# Minibinder Against a SnoaL-like Protein: Interface Notes

## Sequences and site

Target, a SnoaL-like protein from Microbacteriaceae: MEYEQVRELLLQQWTYTGGPNESKASELYHDDVVLEFPQSDEWFQGKINQQGWRERYPAKLDFQPQEIRGSGDLWVAEGLLSYDGGEPLHYVKILEFRGDKVARETLYFADSFPAPQWRQPWAAKGPRPKRQHDLPEHVMGGN

Starting binder, a helical minibinder: NPRRRYSDAELERLIREAMPKISESRLRFLLRQYRESAWFRRKVNAAIAYGPEILALFLANYS

In silico complex, binder last:
């Protein structure tokens, strides 16, 4: 898989999540996908099974991808999750591809919290540096 | 900025750029939804950041 292919799949999933065509949010998954939630010690077998409980979720979800990185069959997406447009929390998705579809996804969640005041003197100011998604063959640094 | 609230004028411009054939009644509906739904506002802000093609796709599938 290439960055642009994974980005397209995740933005397609984002487009349909929480809306009237929610089932299209699962098109990136193989029919036999395994979905893991290690924090609750749960896993779900199959795309139809995942669609089943997603249809019954009692809130409008928004998994907004912000960072995508990886190579080959192993990719990581990071982003923000909100419920009914509420205060977001962070998520990490670990995506294992088989061909052009996801065979396994592992999902972690983390609450947002205020930056601790005691360590603010060491914290950088301003926006975080952007990650390099692709490495140019003959350019590794510099300008 | 994903936390930004776009004005009606800014949002109208961005929506018309993404959806040139949008009807006036549809545009007014979308502007009202942006004011009234936190979920919709968050989706629209993200869609703007992703680009006009994604904004058009999302809005075309919103009902």
């Amino acid at each position: 898989m290439e960055y642009e292919q994974v980005r397209e799949l995740l933005l397609q999933q984002w487009t349909y999540t929480g809306g009237p065509n929610e089932s299209k949010a699962s098109e990136l998954y193989h029919d036999d996908v395994v979905l893991e939630f290690p924090q609750s010690d749960e896993w779900f077998q199959g795309k139809i099974n995942q669609q089943g409980w997603r249809e019954r979720y009692p809130a409008k979800l928004d998994f907004q991808p912000q960072e995508i990185r990886g190579s080959g069959d192993l990719w990581v997406a990071e982003g923000l999750l909100s419920y009914d447009g509420g205060e977001p929390l962070h998520y990490v998705k670990i995506l294992e591809f088989r061909g052009d579809k996801v065979a396994r996804e592992t999902l972690y969640f983390a609450d947002s919290f205020p930056a601790p005041q005691w360590r603010q003197p060491w914290a950088a100011k301003g926006p975080r540096p952007k990650r390099q998604h692709d490495l140019p063959e003959h350019v590794m640094g510099g300008n | 900025n994903p936390r930004r609230r776009y004005s009606d004028a800014e949002l109208e411009r961005l929506i018309r750029e993404a959806m040139p054939k949008i009807s006036e009644s549809r545009l007014r509906f979308l502007l009202r939804q942006y004011r009234e739904s936190a979920w919709f506002r968050r989706k629209v802000n993200a869609a703007i950041a992703y680009g006009p093609e994604i904004l058009a796709l999302f809005l075309a599938n919103y009902s």

Everything reported here, structures and outcomes alike, is computed; nothing has been measured.

The binder meets the target mainly through helices 3 and 4. Target residues Leu11, Trp14, Thr15 and Tyr16 form a largely hydrophobic and aromatic patch. Beside it lies a more polar edge: Asp62, Gln64, Ser82, Asp84 and the glycine loop at Gly85 and Gly86.

In the starting design, helix 3 of the binder spans both areas. Its Trp39 packs on target Gly18, Lys60 and Asp84, and its Lys43 pairs with target Asp62. Binder Tyr50, Ile54 and Phe58 cover Leu11 and Trp14. Each step below is compared with the running best, which at first is this starting design.

## The helix 4 tail and position 50

Step 1 is a single substitution, serine in place of Asn61. Asn61 sits near the end of binder helix 4 and packs on target Tyr16.

Under the serine variant, interaction with the target is predicted to be unaffected. Ser61 still packs on Tyr16, and binder Arg42 picks up a hydrogen bond to target Ser82. Both residues are small and polar, which probably explains why the swap matters so little. The starting design remains the running best.

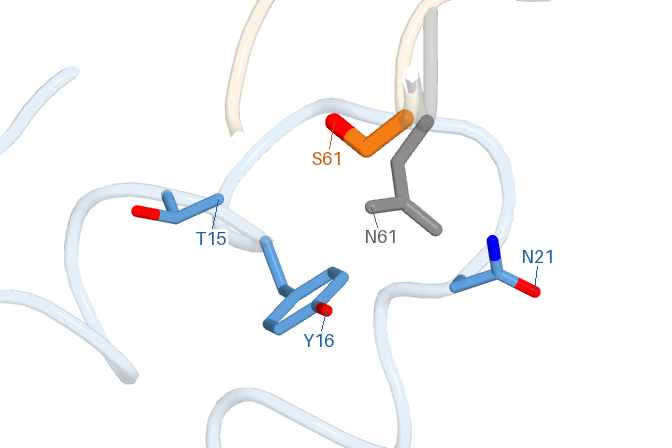
Serine in place of Asn61, with target residues Thr15, Tyr16 and Asn21; the old side chain is gray, the new one orange and the target's residues blue. Dashes in these pictures mark polar contacts in a single prediction; only those that persist from model to model count as bonds in the text.

Step 2 puts alanine in place of Tyr50. This helix 3 tyrosine packs on target Leu11 and Trp14, and its side chain hydrogen-bonds to the backbone of Pro65.

The complex formed by the target and the binder bearing Ala50 is likely tighter than with the running best. Ala50 itself touches only target Met140. Elsewhere, Trp39 reaches Gly19, while Phe58 and Asn61 reach Thr15; Ala38 lets go of Gly85, and Ala46 loses Trp14 and Gln64. These contacts don't explain the gain, since so much is given up for it. The alanine variant becomes the running best.

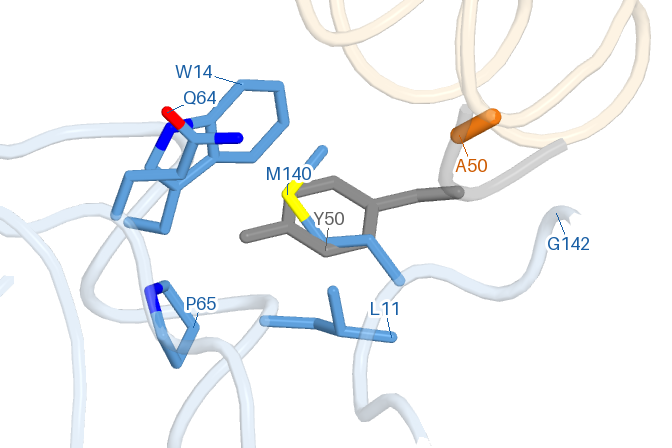
Alanine in place of Tyr50, with target residues Leu11, Trp14, Gln64, Pro65, Met140 and Gly142.

Step 3 combines three substitutions: tyrosine in place of Ala50, lysine in place of Leu57 and serine in place of Asn61. Ala50 packs on target Met140, and Leu57, on helix 4, only grazes Thr15. Asn61 packs on Thr15 and Tyr16 and hydrogen-bonds to Tyr16.

If we introduce all three together, what we should see, by prediction, is tighter binding. Tyr50 packs on Leu11, Trp14 and Leu135, and its side chain again bonds to the Pro65 backbone. Lys57 rests more firmly on Thr15, and Ser61 keeps Tyr16. Ala38 and Ala46 regain Gly85 and Trp14, and the backbone of Arg42 bonds to Gln64. Against that, Trp39 loses Gly19, and the binder's C-terminal end loses contacts with Pro20 and Asn21.

The restored aromatic contacts may help, but the three changes can't be separated, and alanine at position 50 did well in step 2. This triple variant is the new running best.

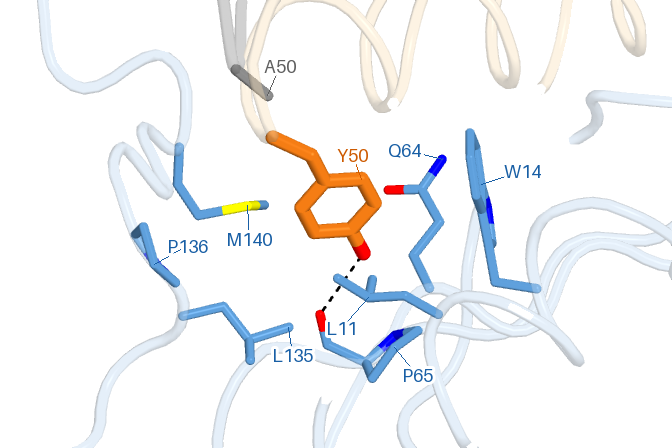
Tyrosine in place of Ala50, with target residues Leu11, Trp14, Gln64, Pro65, Leu135, Pro136 and Met140.

## Positions 46, 39 and 58 around Trp14

Step 4 brings in lysine in place of Ala46 and tyrosine in place of Phe58. Ala46, on helix 3, packs on target Trp14 and Gln64. Phe58, on helix 4, packs on Trp14 and Thr15.

The double variant's affinity probably sinks far below the running best. Lys46 keeps its old contacts and adds a salt bridge with target Asp62, but Tyr58 loses Trp14 and only brushes Thr15. Trp39 gains Asp62 yet loses Gly18 and its hydrogen bond to the Leu61 backbone, and Ala38 loses Gly85. The lost contacts plausibly outweigh one new charge pair, though the two substitutions aren't separated. The running best is unchanged.

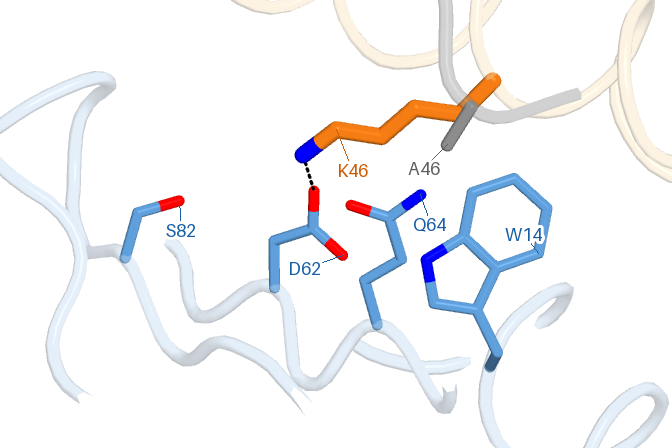
Lysine in place of Ala46, with target residues Trp14, Asp62, Gln64 and Ser82.

Step 5 makes three substitutions: arginine in place of Trp39, glutamate in place of Lys57 and valine in place of Phe58. Trp39 packs on target Gly18, Lys60 and Asp84, and its side chain hydrogen-bonds to the Leu61 backbone. Lys57 packs on Thr15, and Phe58 on Trp14 and Thr15.

The triple variant is predicted to bind the target much worse. The model finds no trustworthy placement for it, so no new contacts can be read. Two aromatic rings are gone at once, which may be part of the cause, but no single change can be blamed. The running best stays.

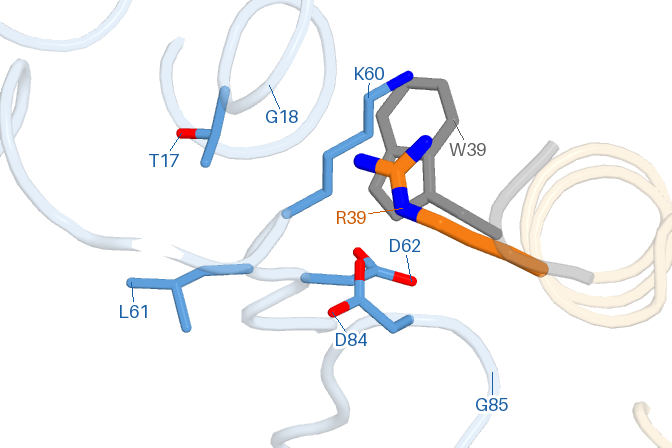
Arginine in place of Trp39, with target residues Thr17, Gly18, Lys60, Leu61, Asp62, Asp84 and Gly85.

## Position 54 and the binder's ends

Step 6 introduces aspartate in place of Asn1, histidine in place of Ile54 and alanine in place of Ser63. Asn1 has no steady contact with the target. Ile54, on helix 4, packs on target Leu11 and Trp14, and Ser63, in the C-terminal loop, grazes Pro20.

Under this triple variant, interaction with the target is predicted to be disfavoured. His54 holds Leu11 but loses Trp14, while the two end positions behave as before. Histidine is more polar than isoleucine and so probably suits this hydrophobic patch less well, although the other two changes can't be excluded. The running best is kept.

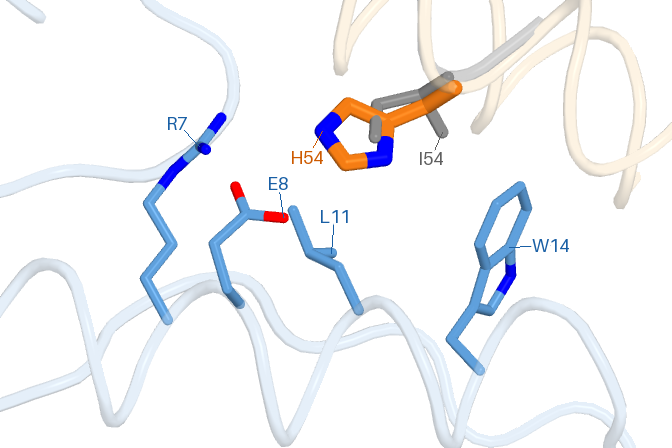
Histidine in place of Ile54, with target residues Arg7, Glu8, Leu11 and Trp14.

Step 7 pairs arginine in place of Trp39 with methionine in place of Ile54. Trp39 still packs on target Gly18, Lys60 and Asp84 and bonds to the Leu61 backbone; Ile54 packs on Leu11 and Trp14.

The complex formed by the target and the binder bearing both is likely far looser than with the running best. Again no dependable pose emerges. Methionine is hydrophobic like isoleucine, so the loss of the tryptophan ring looks the likelier problem, but this pair doesn't prove it. The running best carries on.

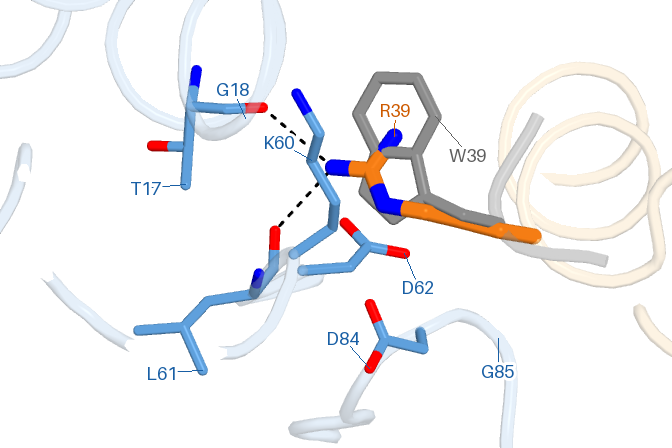
Arginine in place of Trp39, with target residues Thr17, Gly18, Lys60, Leu61, Asp62, Asp84 and Gly85.

Step 8 is valine in place of Ser63, alone. Ser63 only just reaches target Pro20.

If we introduce this valine, what we should see, by prediction, is much looser binding. Val63 actually packs more fully on Pro20, while the backbone of Arg42 loses its hydrogen bond to Gln64. That lost bond may contribute, but the contacts don't account for so large a drop. The running best is unchanged.

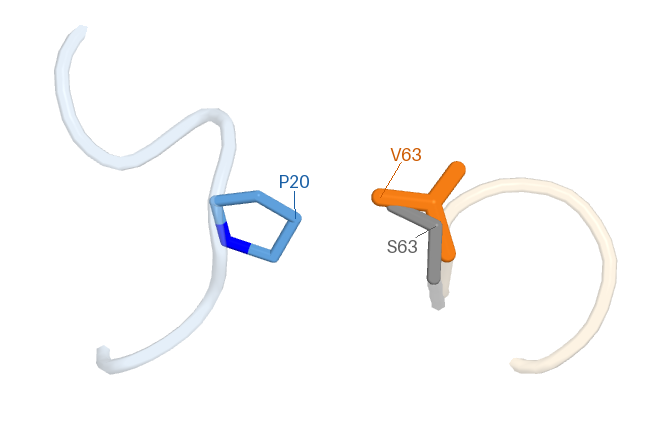
Valine in place of Ser63, with target residue Pro20.

## The glycine loop and Asp62

Step 9 places tyrosine at Arg42 and glutamine at Tyr50. Arg42, on helix 3, bonds through its backbone to target Gln64; its side chain packs on Gly85 and hydrogen-bonds to the backbone of Gly85 and Gly86. Tyr50 packs on Leu11, Trp14 and Leu135 and bonds to the Pro65 backbone.

The double variant's affinity probably sinks far below the running best. No pose can be relied on. Glutamine has no aromatic ring to offer Leu11 and Trp14, which may matter, but the tyrosine at 42 is equally open to suspicion. The running best stands.

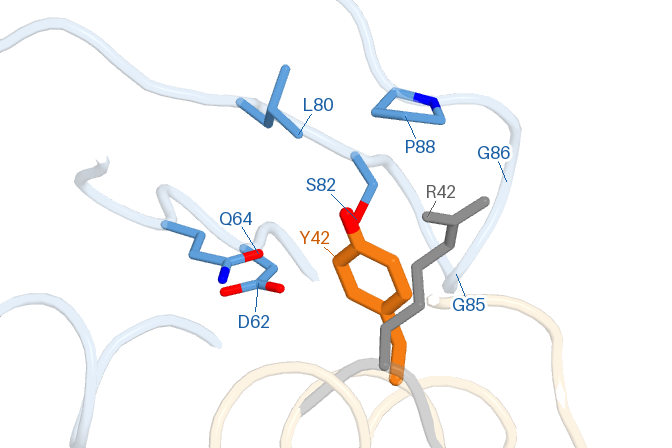
Tyrosine in place of Arg42, with target residues Asp62, Gln64, Leu80, Ser82, Gly85, Gly86 and Pro88.

Step 10 uses histidine in place of Lys43 and arginine in place of Lys57. The Lys43 side chain hydrogen-bonds to the backbone of target Trp14 and Thr17 and packs on Trp14 and Asp62. Lys57 packs on Thr15.

The double variant is predicted to bind the target much worse. The modelled pose is too uncertain to interpret. Histidine is shorter than lysine and mostly uncharged at neutral pH, so it is probably a weaker partner for Asp62; arginine at 57 at least keeps the charge. The pair remains unseparated, and the running best is retained.

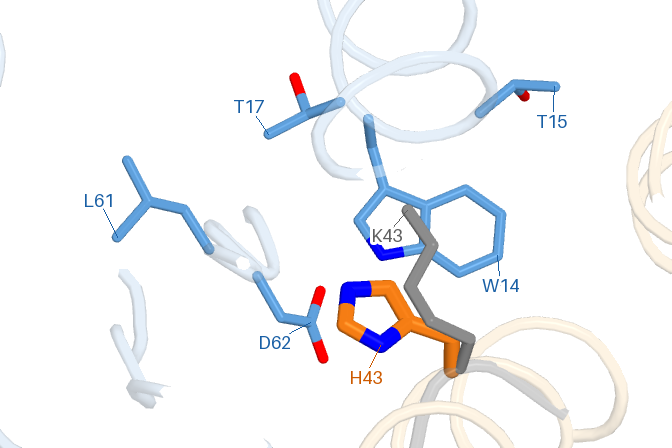
Histidine in place of Lys43, laid onto the earlier design's pose, with target residues Trp14, Thr15, Thr17, Leu61 and Asp62.

## The Leu11 and Trp14 patch

Step 11 exchanges two neighbours on this patch: tryptophan in place of Tyr50 and phenylalanine in place of Ile54. Tyr50 packs on target Leu11, Trp14 and Leu135 and bonds to the Pro65 backbone, and Ile54 packs on Leu11 and Trp14.

Under the double variant, interaction with the target is predicted to be disfavoured. Trp50 keeps Leu11 and Trp14 but loses Leu135 and the Pro65 bond. Phe54 keeps only Leu11, and Ala47 loses Trp14. Trp39 and Tyr62 gain Gly19 and Pro20. Tryptophan lacks tyrosine's hydroxyl, which may explain the missing hydrogen bond. The running best is unchanged.

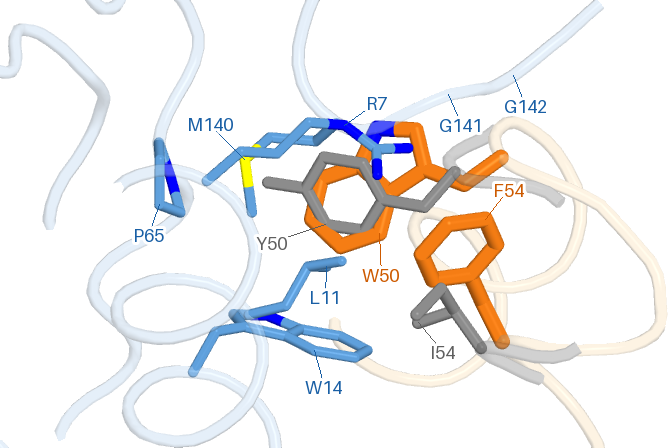
Tryptophan in place of Tyr50 and phenylalanine in place of Ile54, with target residues Arg7, Leu11, Trp14, Pro65, Met140, Gly141 and Gly142.

Step 12 tries isoleucine in place of Arg42 and threonine in place of Phe58. Arg42 holds target Gln64, Gly85 and Gly86 as described in step 9, and Phe58 packs on Trp14 and Thr15.

The complex formed by the target and the binder bearing both is likely far looser than with the running best. No reliable pose is found. Isoleucine's side chain can't form hydrogen bonds, so those to the glycine loop would be lost, but threonine also removes a ring from Trp14. The running best stays as it is.

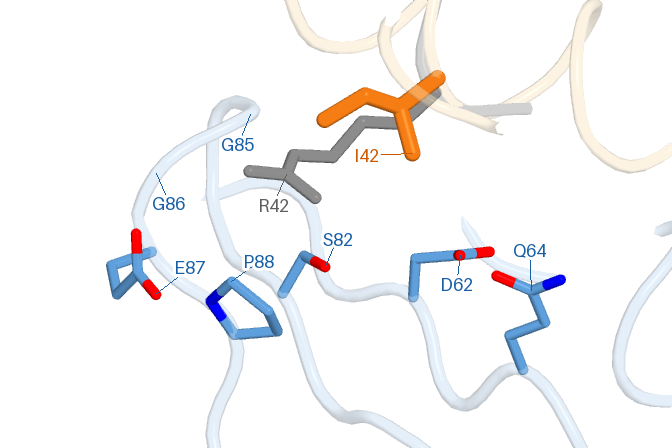
Isoleucine in place of Arg42, with target residues Asp62, Gln64, Ser82, Gly85, Gly86, Glu87 and Pro88.

Step 13 joins glutamine in place of Arg42 with tryptophan in place of Ile54. Arg42 makes the same contacts with Gln64, Gly85 and Gly86, and Ile54 packs on Leu11 and Trp14.

If we introduce both, what we should see, by prediction, is much tighter binding. Gln42 keeps every contact of the arginine and adds a hydrogen bond to Ser82. Trp54 trades Trp14 for Glu8 and Gln12 while holding Leu11. Glutamine can still hydrogen-bond without carrying a charge, and tryptophan offers a larger surface; either or both may be responsible. The pair becomes the running best.

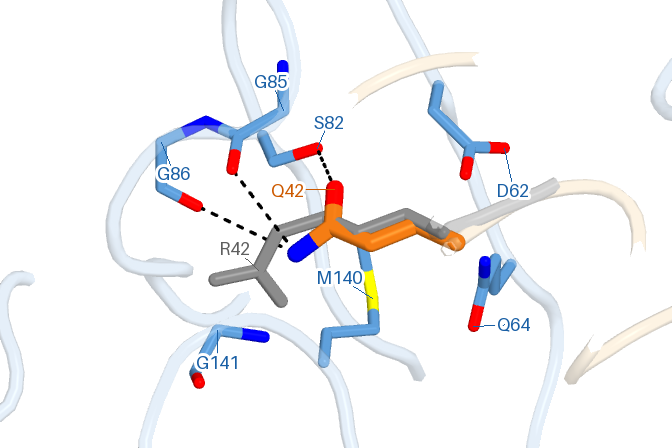
Glutamine in place of Arg42, with target residues Asp62, Gln64, Ser82, Gly85, Gly86, Met140 and Gly141.

Step 14 sets glutamine in place of Tyr50 and isoleucine in place of Trp54. Tyr50 now packs on target Leu11 and Trp14, bonds through its side chain to the Pro65 backbone and through its own backbone to Arg7. Trp54 packs on Glu8, Leu11 and Gln12.

The double variant's affinity probably sinks far below the running best. The whole pose shifts: Gln50 scarcely meets Leu11, Ile54 returns to Trp14, and Trp39 gains Gly19. The Gln42 backbone loses Gln64, and Ala47 loses Trp14. Losing two aromatic side chains from the patch is a plausible cause, with the shares unknown. The running best is kept.

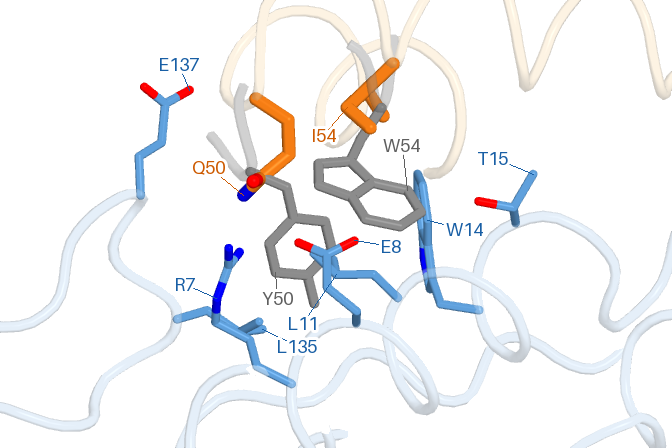
Glutamine in place of Tyr50 and isoleucine in place of Trp54, with target residues Arg7, Glu8, Leu11, Trp14, Thr15, Leu135 and Glu137.

Step 15 is lysine in place of Phe58, alone. Phe58 packs on target Trp14.

The lysine variant is predicted to bind the target much worse. It yields no pose worth reading. A charged, flexible chain is probably a poor stand-in for an aromatic ring against Trp14, and here no second substitution clouds the result. The running best remains.

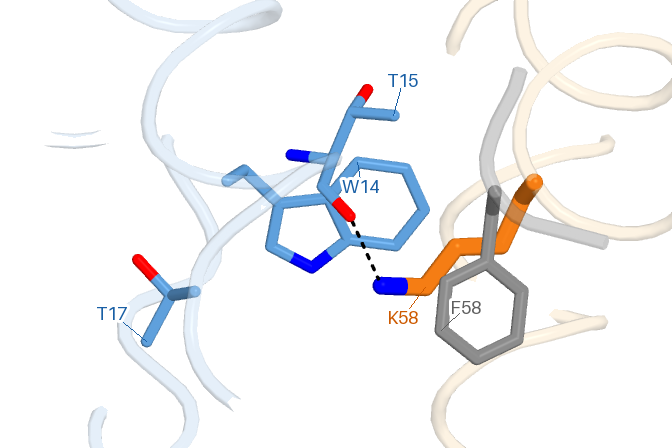
Lysine in place of Phe58, with target residues Trp14, Thr15 and Thr17.

## Helix 3 and the N-terminal loop

Step 16 is proline in place of Ala38. Ala38, on helix 3, packs on target Gly85.

Under the proline variant, interaction with the target is predicted to be unaffected. Pro38 still packs on Gly85, now joined by Pro2. Gln42 gives up its packing on Gly85 but packs on and hydrogen-bonds to Asp62. One small nonpolar residue replaces another, which probably accounts for the even result. The running best is not replaced.

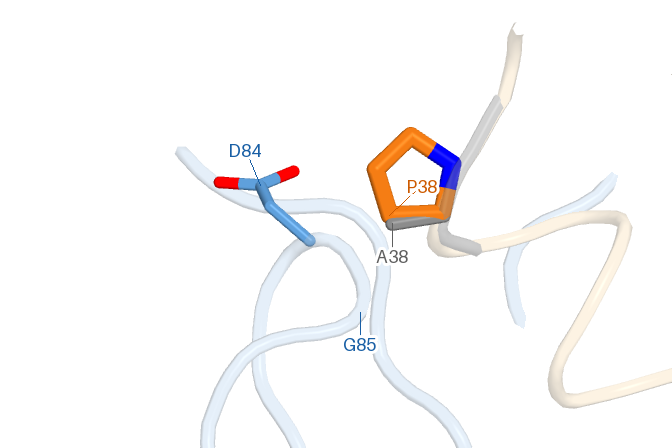
Proline in place of Ala38, with target residues Asp84 and Gly85.

Step 17 is leucine in place of Ala46, alone. Ala46 packs on target Trp14 and Gln64.

The complex formed by the target and the binder bearing Leu46 is likely far looser than with the running best. Leu46 touches the same two residues, but the Gln42 backbone loses its bond to Gln64. Leucine's extra bulk may crowd this spot. The running best holds.

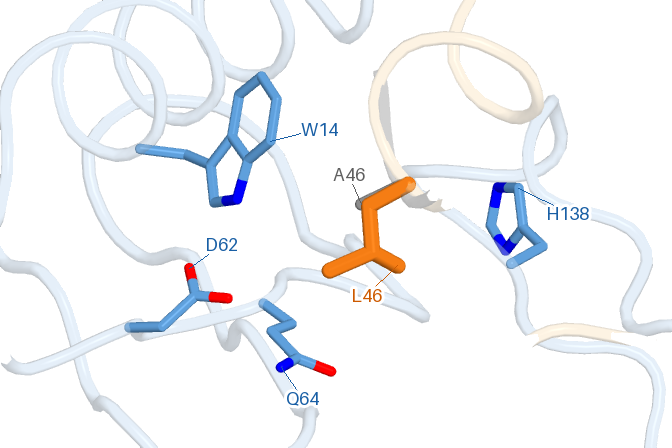
Leucine in place of Ala46, with target residues Trp14, Asp62, Gln64 and His138.

Step 18 combines tryptophan in place of Arg3, tyrosine in place of Trp54 and aspartate in place of Phe58. Arg3, in the N-terminal loop, packs on target Gly142 and Asn143, and its side chain bonds to the Asn143 backbone. Trp54 packs on Glu8, Leu11 and Gln12, and Phe58 on Trp14.

If we introduce all three, what we should see, by prediction, is much looser binding. No credible pose results. Aspartate puts a charge where Trp14 had met a ring, a likely contributor, though the other two changes may share the blame. The running best is unchanged.

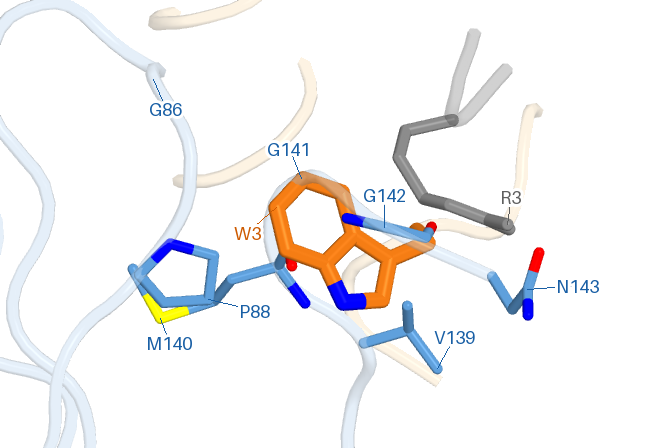
Tryptophan in place of Arg3, laid onto the earlier design's pose, with target residues Gly86, Pro88, Val139, Met140, Gly141, Gly142 and Asn143.

Step 19 pairs asparagine in place of Arg3 with valine in place of Lys43. Arg3 holds Gly142 and Asn143. Lys43 bonds to the backbone of Trp14 and Thr17, packs on Trp14 and Asp62, and forms a salt bridge with Asp62.

The double variant's affinity probably sinks far below the running best. The pose can't be trusted. Valine has no charge to pair with Asp62, which may weigh heavily, but the change at Arg3 is not separated from it. The running best stays in place.

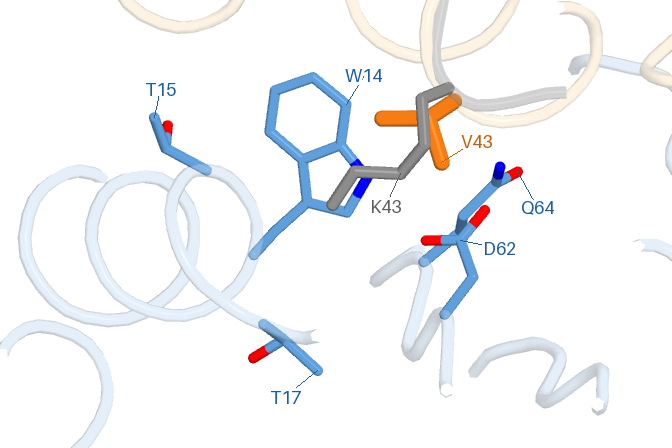
Valine in place of Lys43, laid onto the earlier design's pose, with target residues Trp14, Thr15, Thr17, Asp62 and Gln64.

## The overall best

The overall best is the variant from step 13. It differs from the starting design by Gln42, Trp54, Lys57 and Ser61, and it is predicted to bind far better.

Best design: NPRRRYSDAELERLIREAMPKISESRLRFLLRQYRESAWFRQKVNAAIAYGPEWLAKFLASYS

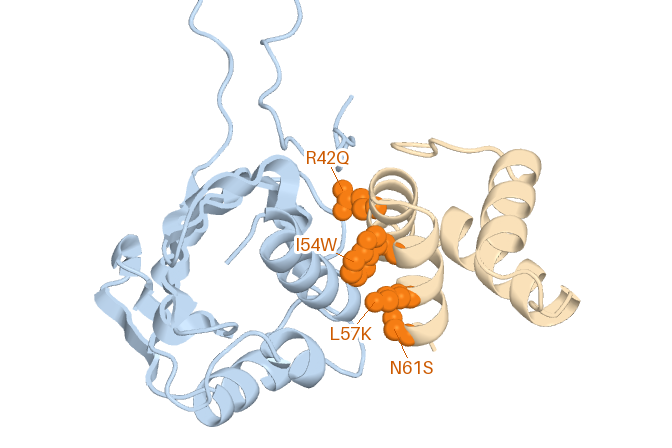
The whole final complex, with the target in pale blue, the binder in pale orange and the side chains that differ from the start as orange spheres.

## What this target wants from a binder

The predictions favor an aromatic cover over target Leu11 and Trp14. Phenylalanine at binder position 58 is the best supported: lysine alone there is predicted to be far worse, and tyrosine, valine, threonine and aspartate all lose in combinations. Tryptophan at 54 belongs to the best design, though it arrived together with Gln42. Position 50 is less settled. Tyrosine is in the best design and glutamine and tryptophan lose in pairs, yet alanine improved on tyrosine in the starting design.

Along the polar edge, the predictions favor lysine at 43, facing Asp62, and a side chain at 42 that can hydrogen-bond to the glycine loop. Glutamine and arginine both do this; tyrosine and isoleucine lose, always alongside another change. Trp39 and Arg3 also look worth keeping, on similarly shared evidence.

Small residues suit positions 38 and 46. Proline is tolerated at 38, but leucine at 46 is predicted to cost a great deal. Serine and asparagine are about equal at 61. Lysine at 57 came in with a winning group, so its own value is unknown.

What to avoid, on these predictions, is charge in place of Phe58, added bulk at 46 and valine at 63, even though the contacts leave that last penalty largely unexplained.